Side-chain changes in a minibinder against ribosomal protein uL24

An arginine on the target met the starting binder in two ways at once, forming salt bridges with glutamates while nonpolar side chains rested against it. The target was uL24, a protein of the bacterial large ribosomal subunit, and the binder was a 70-residue miniprotein. All structures and binding outcomes described here were predicted by computer, and none was measured.

Target sequence: MSRTRIRLRKGDEVIVVAGRDVGRRGKIISVDRERGRVVVAGINRVKVHQRPTQKQPHGGIVEREAPIHISNVRFWDPTAEKASRISSKRQEDGRRVRVSRASGETLEG

Starting binder sequence: PYHPYYTPFYTEDEDGNPIILVEVNKGVDLEEIVEEIAEEFPDYEVTGVAEYEDQPDIVELEYDPEKAAQ

The predicted pose of the binder on its target:
């Protein structure tokens, strides 16, 4: 039975645990919760061949981070210095916060 | 919305400008699908492509204020 909710957010540091960038870390730039995809800074960089246009008549090659599936990353706990899972905890005011299981620390956002 | 041959992902460039990276399923005619992609995102201009053998091709779009003003 899976009731997994996506608890990763923009700005979280994650480590790649599967795929071609295994072992690398980066901060999340964007999250697509509906499809379970993320873009992580410095991860899965692709070379886009830009076309010459009236606005950019020279074109060129730029690097972009392409999306990867969220199952390929784990939250990186900076205190414990390891990959961790995130839990949800209810505060006294009724709001829910995220907690890193590795360190037990509350996460911002 | 949902397209059977490609999947858009909204993100940003280094300066925070809006871009879309569109992953195109393998086996799809890239030249033909680029036209469909441009029609789906009329405020964006197709600015580049990345073609691969071992991962989906990428079509890059950048926000175009001139198109958005129309």
């Amino acid at each position: 039975m899976s009731r997994t909710r996506i608890r990763l957010r923009k700005g979280d540091e994650v480590i790649v645990v599967a795929g071609r960038d295994v072992g690398r870390r980066g901060k999340i730039i964007s999250v697509d919760r509906e499809r379970g995809r993320v873009v992580v800074a410095g991860i899965n960089r692709v070379k886009v061949h830009q076309r010459p246009t009236q606005k950019q008549p020279h074109g060129g090659i730029v690097e972009r981070e392409a999306p990867i599936h969220i199952s390929n990353v784990r939250f990186w706990d900076p205190t414990a210095e390891k990959a961790s899972r995130i839990s949800s905890k209810r505060q006294e005011d009724g709001r829910r916060v995220r907690v890193s299981r590795a360190s037990g620390e509350t996460l911002e956002g | 919305p949902y397209h059977p041959y490609y999947t858009p992902f909204y993100t940003e460039d280094e300066d925070g400008n809006p871009i879309i990276l569109v992953e195109v399923n393998k086996g799809v005619d890239l030249e033909e699908i680029v036209e469909e992609i441009a029609e789906e995102f009329p405020d964006y201009e197709v600015t580049g492509v990345a073609e691969y053998e071992d991962q989906p091709d990428i079509v890059e779009l950048e926000y175009d204020p001139e198109k958005a003003a129309q």

That arginine, Arg64, lay against the binder's Ile19 and Leu21 and paired with its Glu60 and Glu62. The binder's third strand made backbone hydrogen bonds to target His49 and Arg51. On its first strand, Phe9 covered a target patch that included Val38, Val39 and Pro67, along with the charged Asp32 and Arg37. Each candidate was built from the working design, meaning the best design so far, and compared with it.

1. With V34I, the binder was predicted to bind more tightly. Val34, in the first helix, had only grazed target Arg51, and the isoleucine made no lasting contact with the target, so the contacts did not explain the gain. The extra methylene may have improved packing within the binder. The change was carried forward.

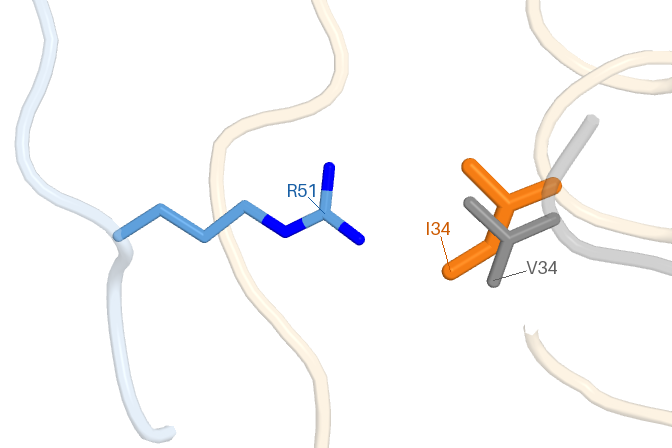
V34I beside target Arg51, with the old side chain in gray, the new one in orange and the target in blue. Here and below, any dashes link polar atoms that lie close in one sampled model; the text follows the consensus of the predictions, so the two can differ.

2. Y2W left predicted binding about the same. Tyr2, in a loop at the binder's amino terminus, had leaned on target Arg35, whereas the larger tryptophan found no steady partner. Aromatic rings often sit favorably against arginine, but this contact appeared to contribute little. The working design kept Tyr2.

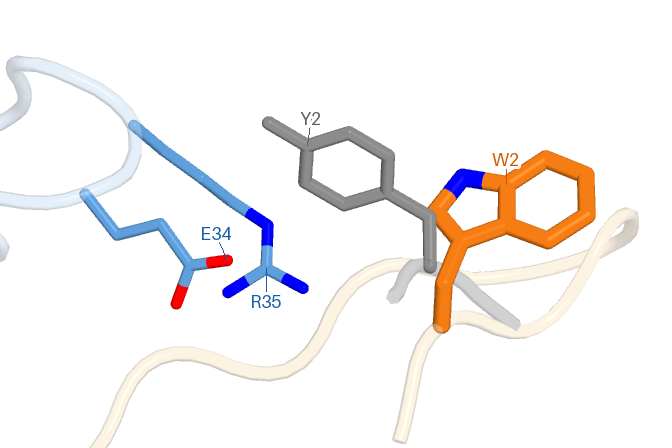
Y2W with target Glu34 and Arg35.

3. The Q55M candidate was predicted to bind about as tightly as the working design. The loop residue Gln55 had brushed target Arg20 and Val46. Methionine settled against Val46, as did the binder's Ala50, but the added nonpolar contact brought no evident benefit. Gln55 stayed.

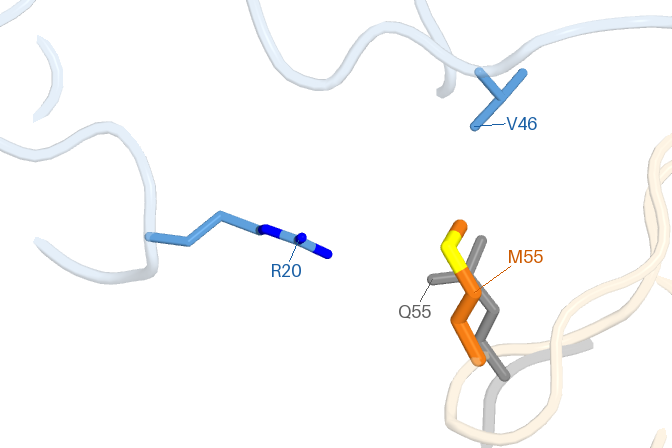
Q55M with target Arg20 and Val46.

4. V49A gave a binder predicted to bind more weakly. At this third-strand position, valine and alanine both made a backbone hydrogen bond to target His49, and the candidate even gained a salt bridge from binder Asp64 to target Lys55. The contacts thus left the loss unexplained. Valine favors strand geometry more than alanine does and may have steadied the paired backbone. It was retained.

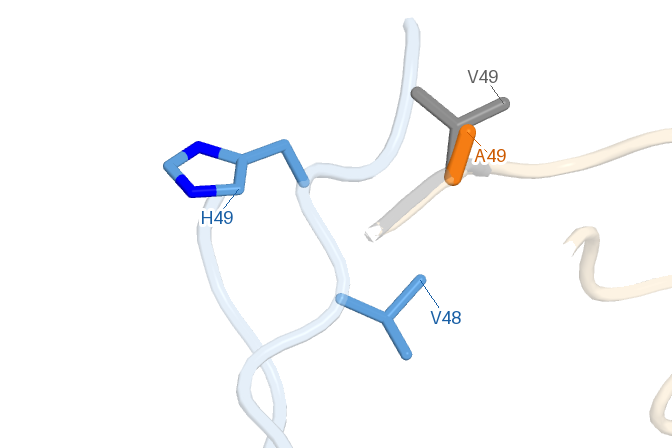
V49A with target Val48 and His49.

5. After E23F, the binder was predicted to bind far more weakly. Glu23, on the second strand, had formed a salt bridge with target Arg37. The candidate could not be placed reliably on the target, so its contacts were unknown. Loss of the charge pair, the bulk of the ring, or both could have been responsible. The change was dropped.

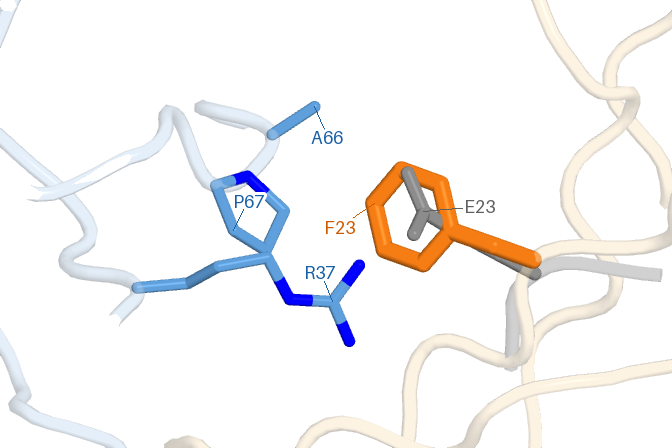
E23F with target Arg37, Ala66 and Pro67.

6. The F9L candidate was predicted to bind more weakly. Phe9 had spanned target Ser30, Asp32, Arg37, Val38, Val39 and Pro67. Leucine no longer reached Ser30 or Val38, and the binder's Thr11 lost its hydrogen bond to Ser30. Although still hydrophobic, the shorter, branched side chain apparently covered too little of the patch, and it was not adopted.

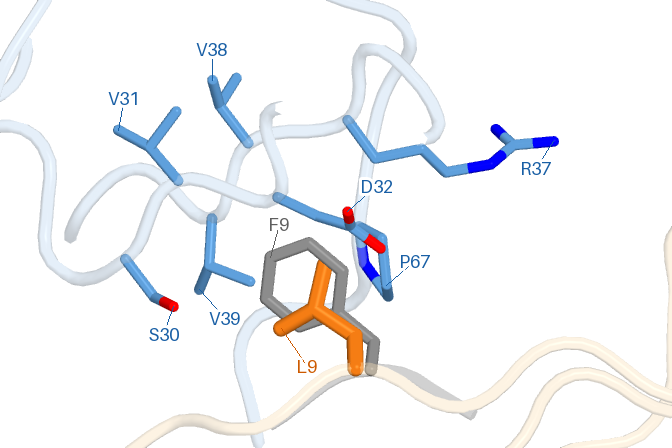
F9L with target Ser30 to Asp32, Arg37 to Val39, and Pro67.

7. L21F was predicted to make the binder bind far more weakly. In the working design, Leu21 on the second strand lightly touched the target stretch from Arg64 to Pro67. With phenylalanine, no dependable bound arrangement emerged. Light contact need not mean spare room, and the rigid ring may have fitted poorly between the two proteins. Leu21 remained.

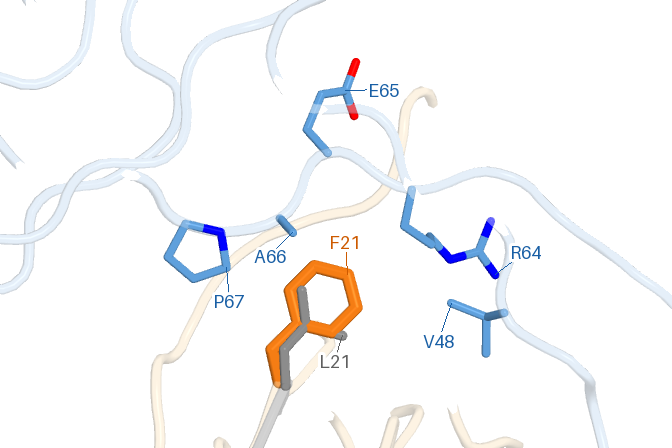
L21F with target Val48 and Arg64 to Pro67.

8. With A50D, the candidate was predicted to bind far more weakly. Ala50, on the third strand, had rested its methyl group against target Val48. The altered binder's position was too uncertain to read contacts from. A charged carboxylate is costly to strip of water, which probably made it a poor neighbor for the valine. The change was discarded.

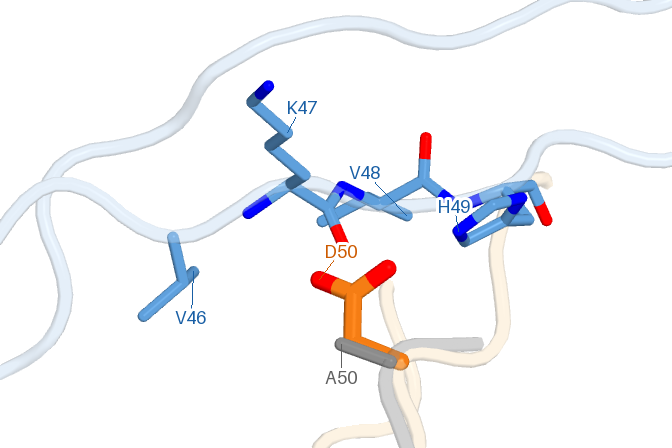
A50D, with the variant laid onto the earlier design's pose, beside target Val46, Lys47, Val48 and His49.

9. Y52L produced a candidate predicted to bind more tightly. Like the tyrosine before it, leucine lay against target Val46 from this loop position. Elsewhere, binder Gln55 gained a hydrogen bond to target Asn44, and binder Glu23 came against target Pro67. The smaller aliphatic side chain may have preserved the hydrophobic contact while letting the binder settle closer. This became the working design, carrying V34I + Y52L.

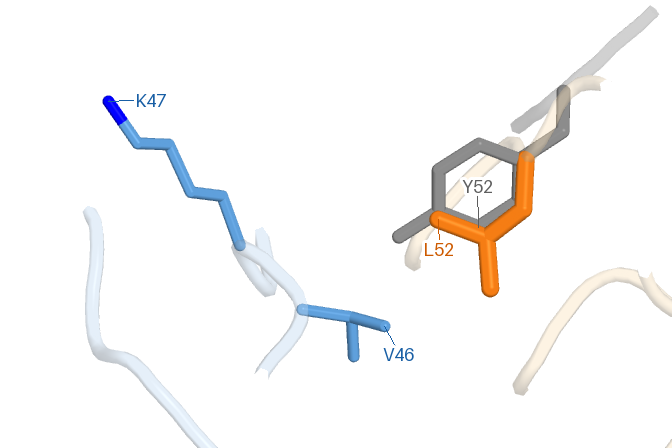
Y52L with target Val46 and Lys47.

10. H3Y made no appreciable difference to predicted binding. Neither histidine nor tyrosine held a steady contact with the target from this position in the amino-terminal loop, consistent with a site outside the interface. His3 was kept.

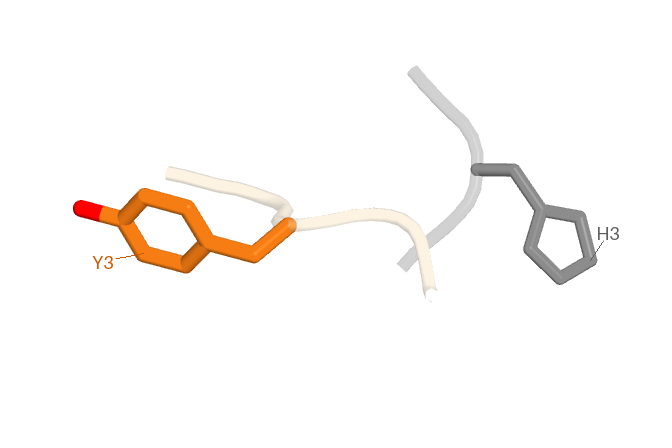
H3Y, with the old binder laid onto the new pose and no target residue near enough to be drawn.

11. The Q55N candidate was predicted to bind more weakly. Gln55 had by now acquired its hydrogen bond to target Asn44, whereas asparagine made no persistent target contact. The contact between binder Glu23 and target Pro67 also disappeared. Asparagine carries the same amide on a chain one methylene shorter, so insufficient reach was the likely cause. That reading also fitted the earlier tolerance of the long methionine, although that change was made before Y52L. Gln55 was retained.

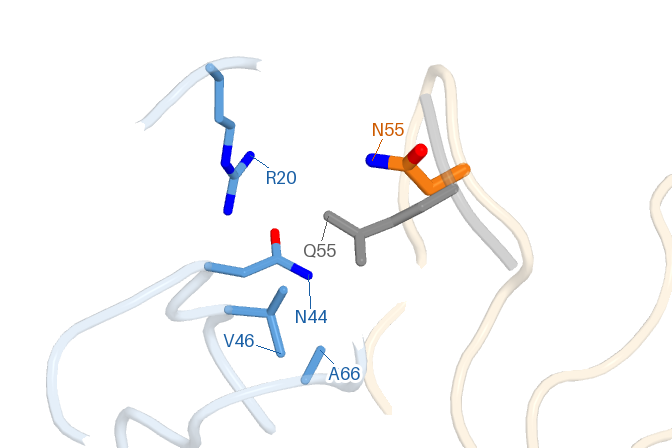
Q55N with target Arg20, Asn44, Val46 and Ala66.

12. With F9M, the binder was predicted to bind more tightly. Methionine touched the same target residues as phenylalanine had in the working design: Ser30, Val31, Asp32, Arg37, Val38, Val39 and Pro67. In addition, binder Tyr10 gained a backbone hydrogen bond to target Ser30, and binder Leu21 closed against target Arg64. Being long, unbranched and flexible, methionine may have covered the patch as leucine could not, while allowing a closer fit than the ring. The working design now carried V34I + Y52L + F9M.

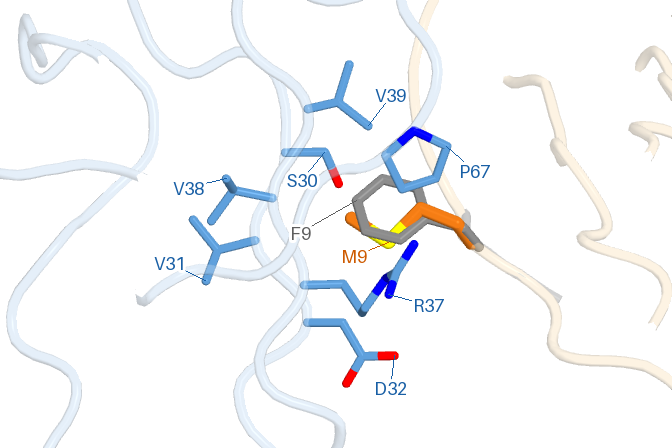
F9M with target Ser30 to Asp32, Arg37 to Val39, and Pro67.

13. M9D gave a candidate predicted to bind far more weakly. Aspartate formed a salt bridge with target Arg37 and still touched Pro67, but it gave up the rest of methionine's broad contact and brought a negative charge close to target Asp32. Binder Ile19 also parted from target Arg64. The new ion pair apparently could not offset the repulsion and the lost packing, and Met9 stayed.

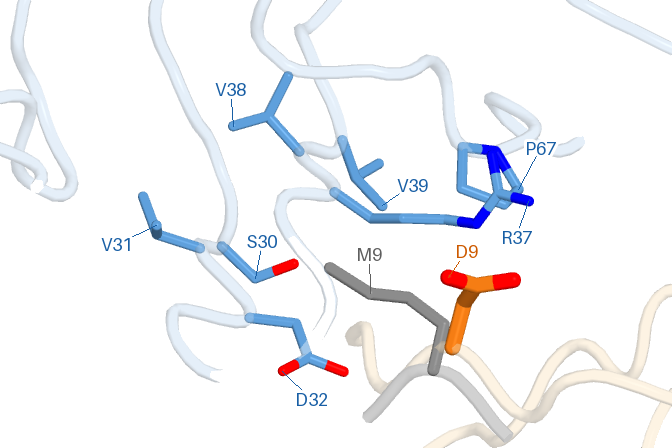
M9D with target Ser30 to Asp32, Arg37 to Val39, and Pro67.

14. When L21F was made in the updated working design, the binder was again predicted to bind far more weakly. Leucine had rested against target Arg64, and the ring now touched Ala66 and Pro67 as well, while binder Ile19 lost its contact with Arg64. The wider contact may therefore have reflected crowding that displaced a neighbor. The change was set aside.

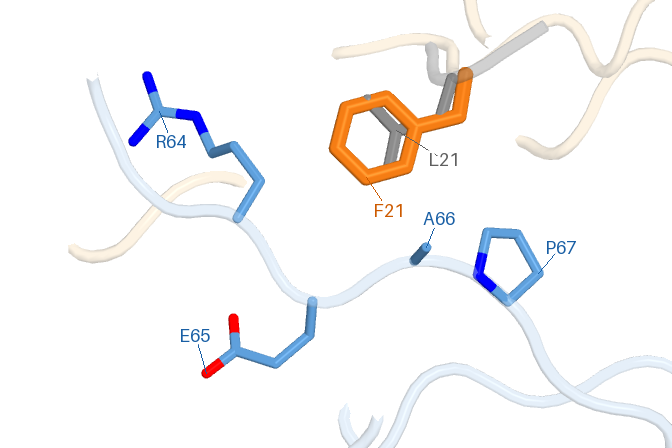
L21F with target Arg64, Glu65, Ala66 and Pro67.

15. The T11F candidate was predicted to bind more weakly. Thr11, on the first strand, had skimmed target Ile29, Ser30 and Val39. Phenylalanine took over the patch that Met9 had covered, and the methionine left target Ser30, Val31 and Asp32 and reached Arg35. New backbone hydrogen bonds joined binder Tyr10 to target Asp32 and binder Glu12 to target Ser30. This pattern suggested that the strand had slid by about two residues into a less favorable alignment. Thr11 was kept.

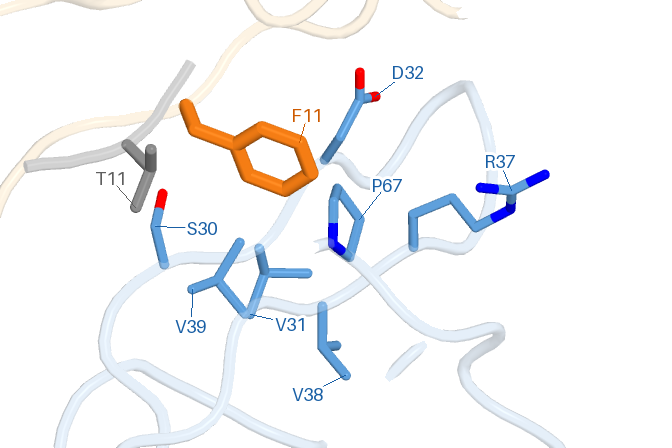
T11F with target Ser30 to Asp32, Arg37 to Val39, and Pro67.

16. After T11M, the binder was predicted to bind far more weakly. Methionine replaced threonine's glancing contacts with a firmer one on target Val39, and binder Ile58 met target Ala66. However, binder Glu12 lost its salt bridge with target Lys10, and binder Glu62 lost both its hydrogen bond to target Gln50 and its salt bridge with Arg64. As with phenylalanine, a large hydrophobic side chain here seemed to shift the binder at the expense of other contacts. The change was not carried forward.

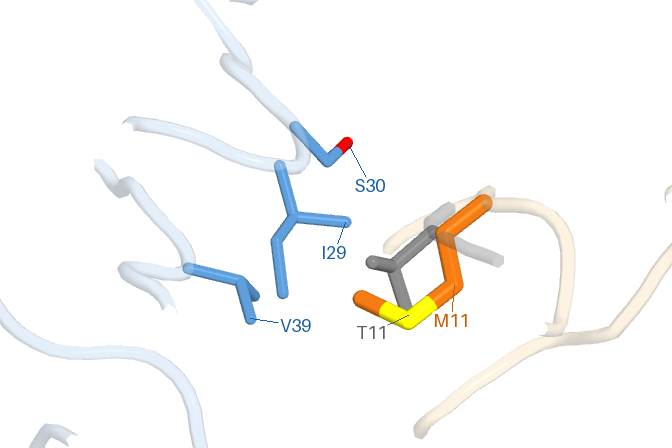
T11M with target Ile29, Ser30 and Val39.

The best design overall carried F9M + V34I + Y52L and was predicted to bind far more tightly than the starting binder, with a confidently modelled interface.

Final binder sequence: PYHPYYTPMYTEDEDGNPIILVEVNKGVDLEEIIEEIAEEFPDYEVTGVAELEDQPDIVELEYDPEKAAQ

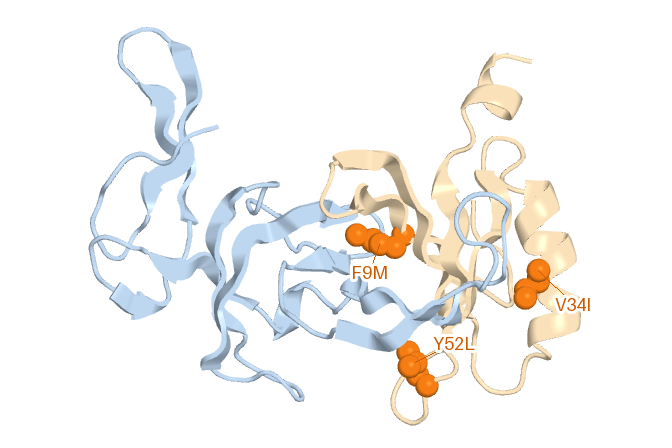
The whole final complex, with the target in pale blue, the binder in pale orange and the side chains that differ from the start as orange spheres.

For this target, the predictions favored nonpolar side chains closely matched to the available space. At binder position 9, methionine served best over the patch around target Val39, followed by phenylalanine. Leucine was preferred to an aromatic ring both at position 21, against target Arg64, and at position 52, against target Val46. Alanine suited position 50, against target Val48. Val49, in the strand paired with the target backbone, and Ile34, in the helix, were also favored, perhaps because they supported the binder's own fold.

Around these positions, the predictions favored polar side chains able to reach their partners: binder Glu23 for target Arg37, and binder Gln55 for target Asn44. The best design also paired its Glu12 with target Lys10, and its Glu60 and Glu62 with target Gln50 and Arg64, although those glutamates were never varied. By the same predictions, the choices to avoid were aspartate at binder position 9 or 50, leucine at 9, phenylalanine at 21 or 23, shorter side chains at 49 or 55, and a large hydrophobic residue in place of the small Thr11.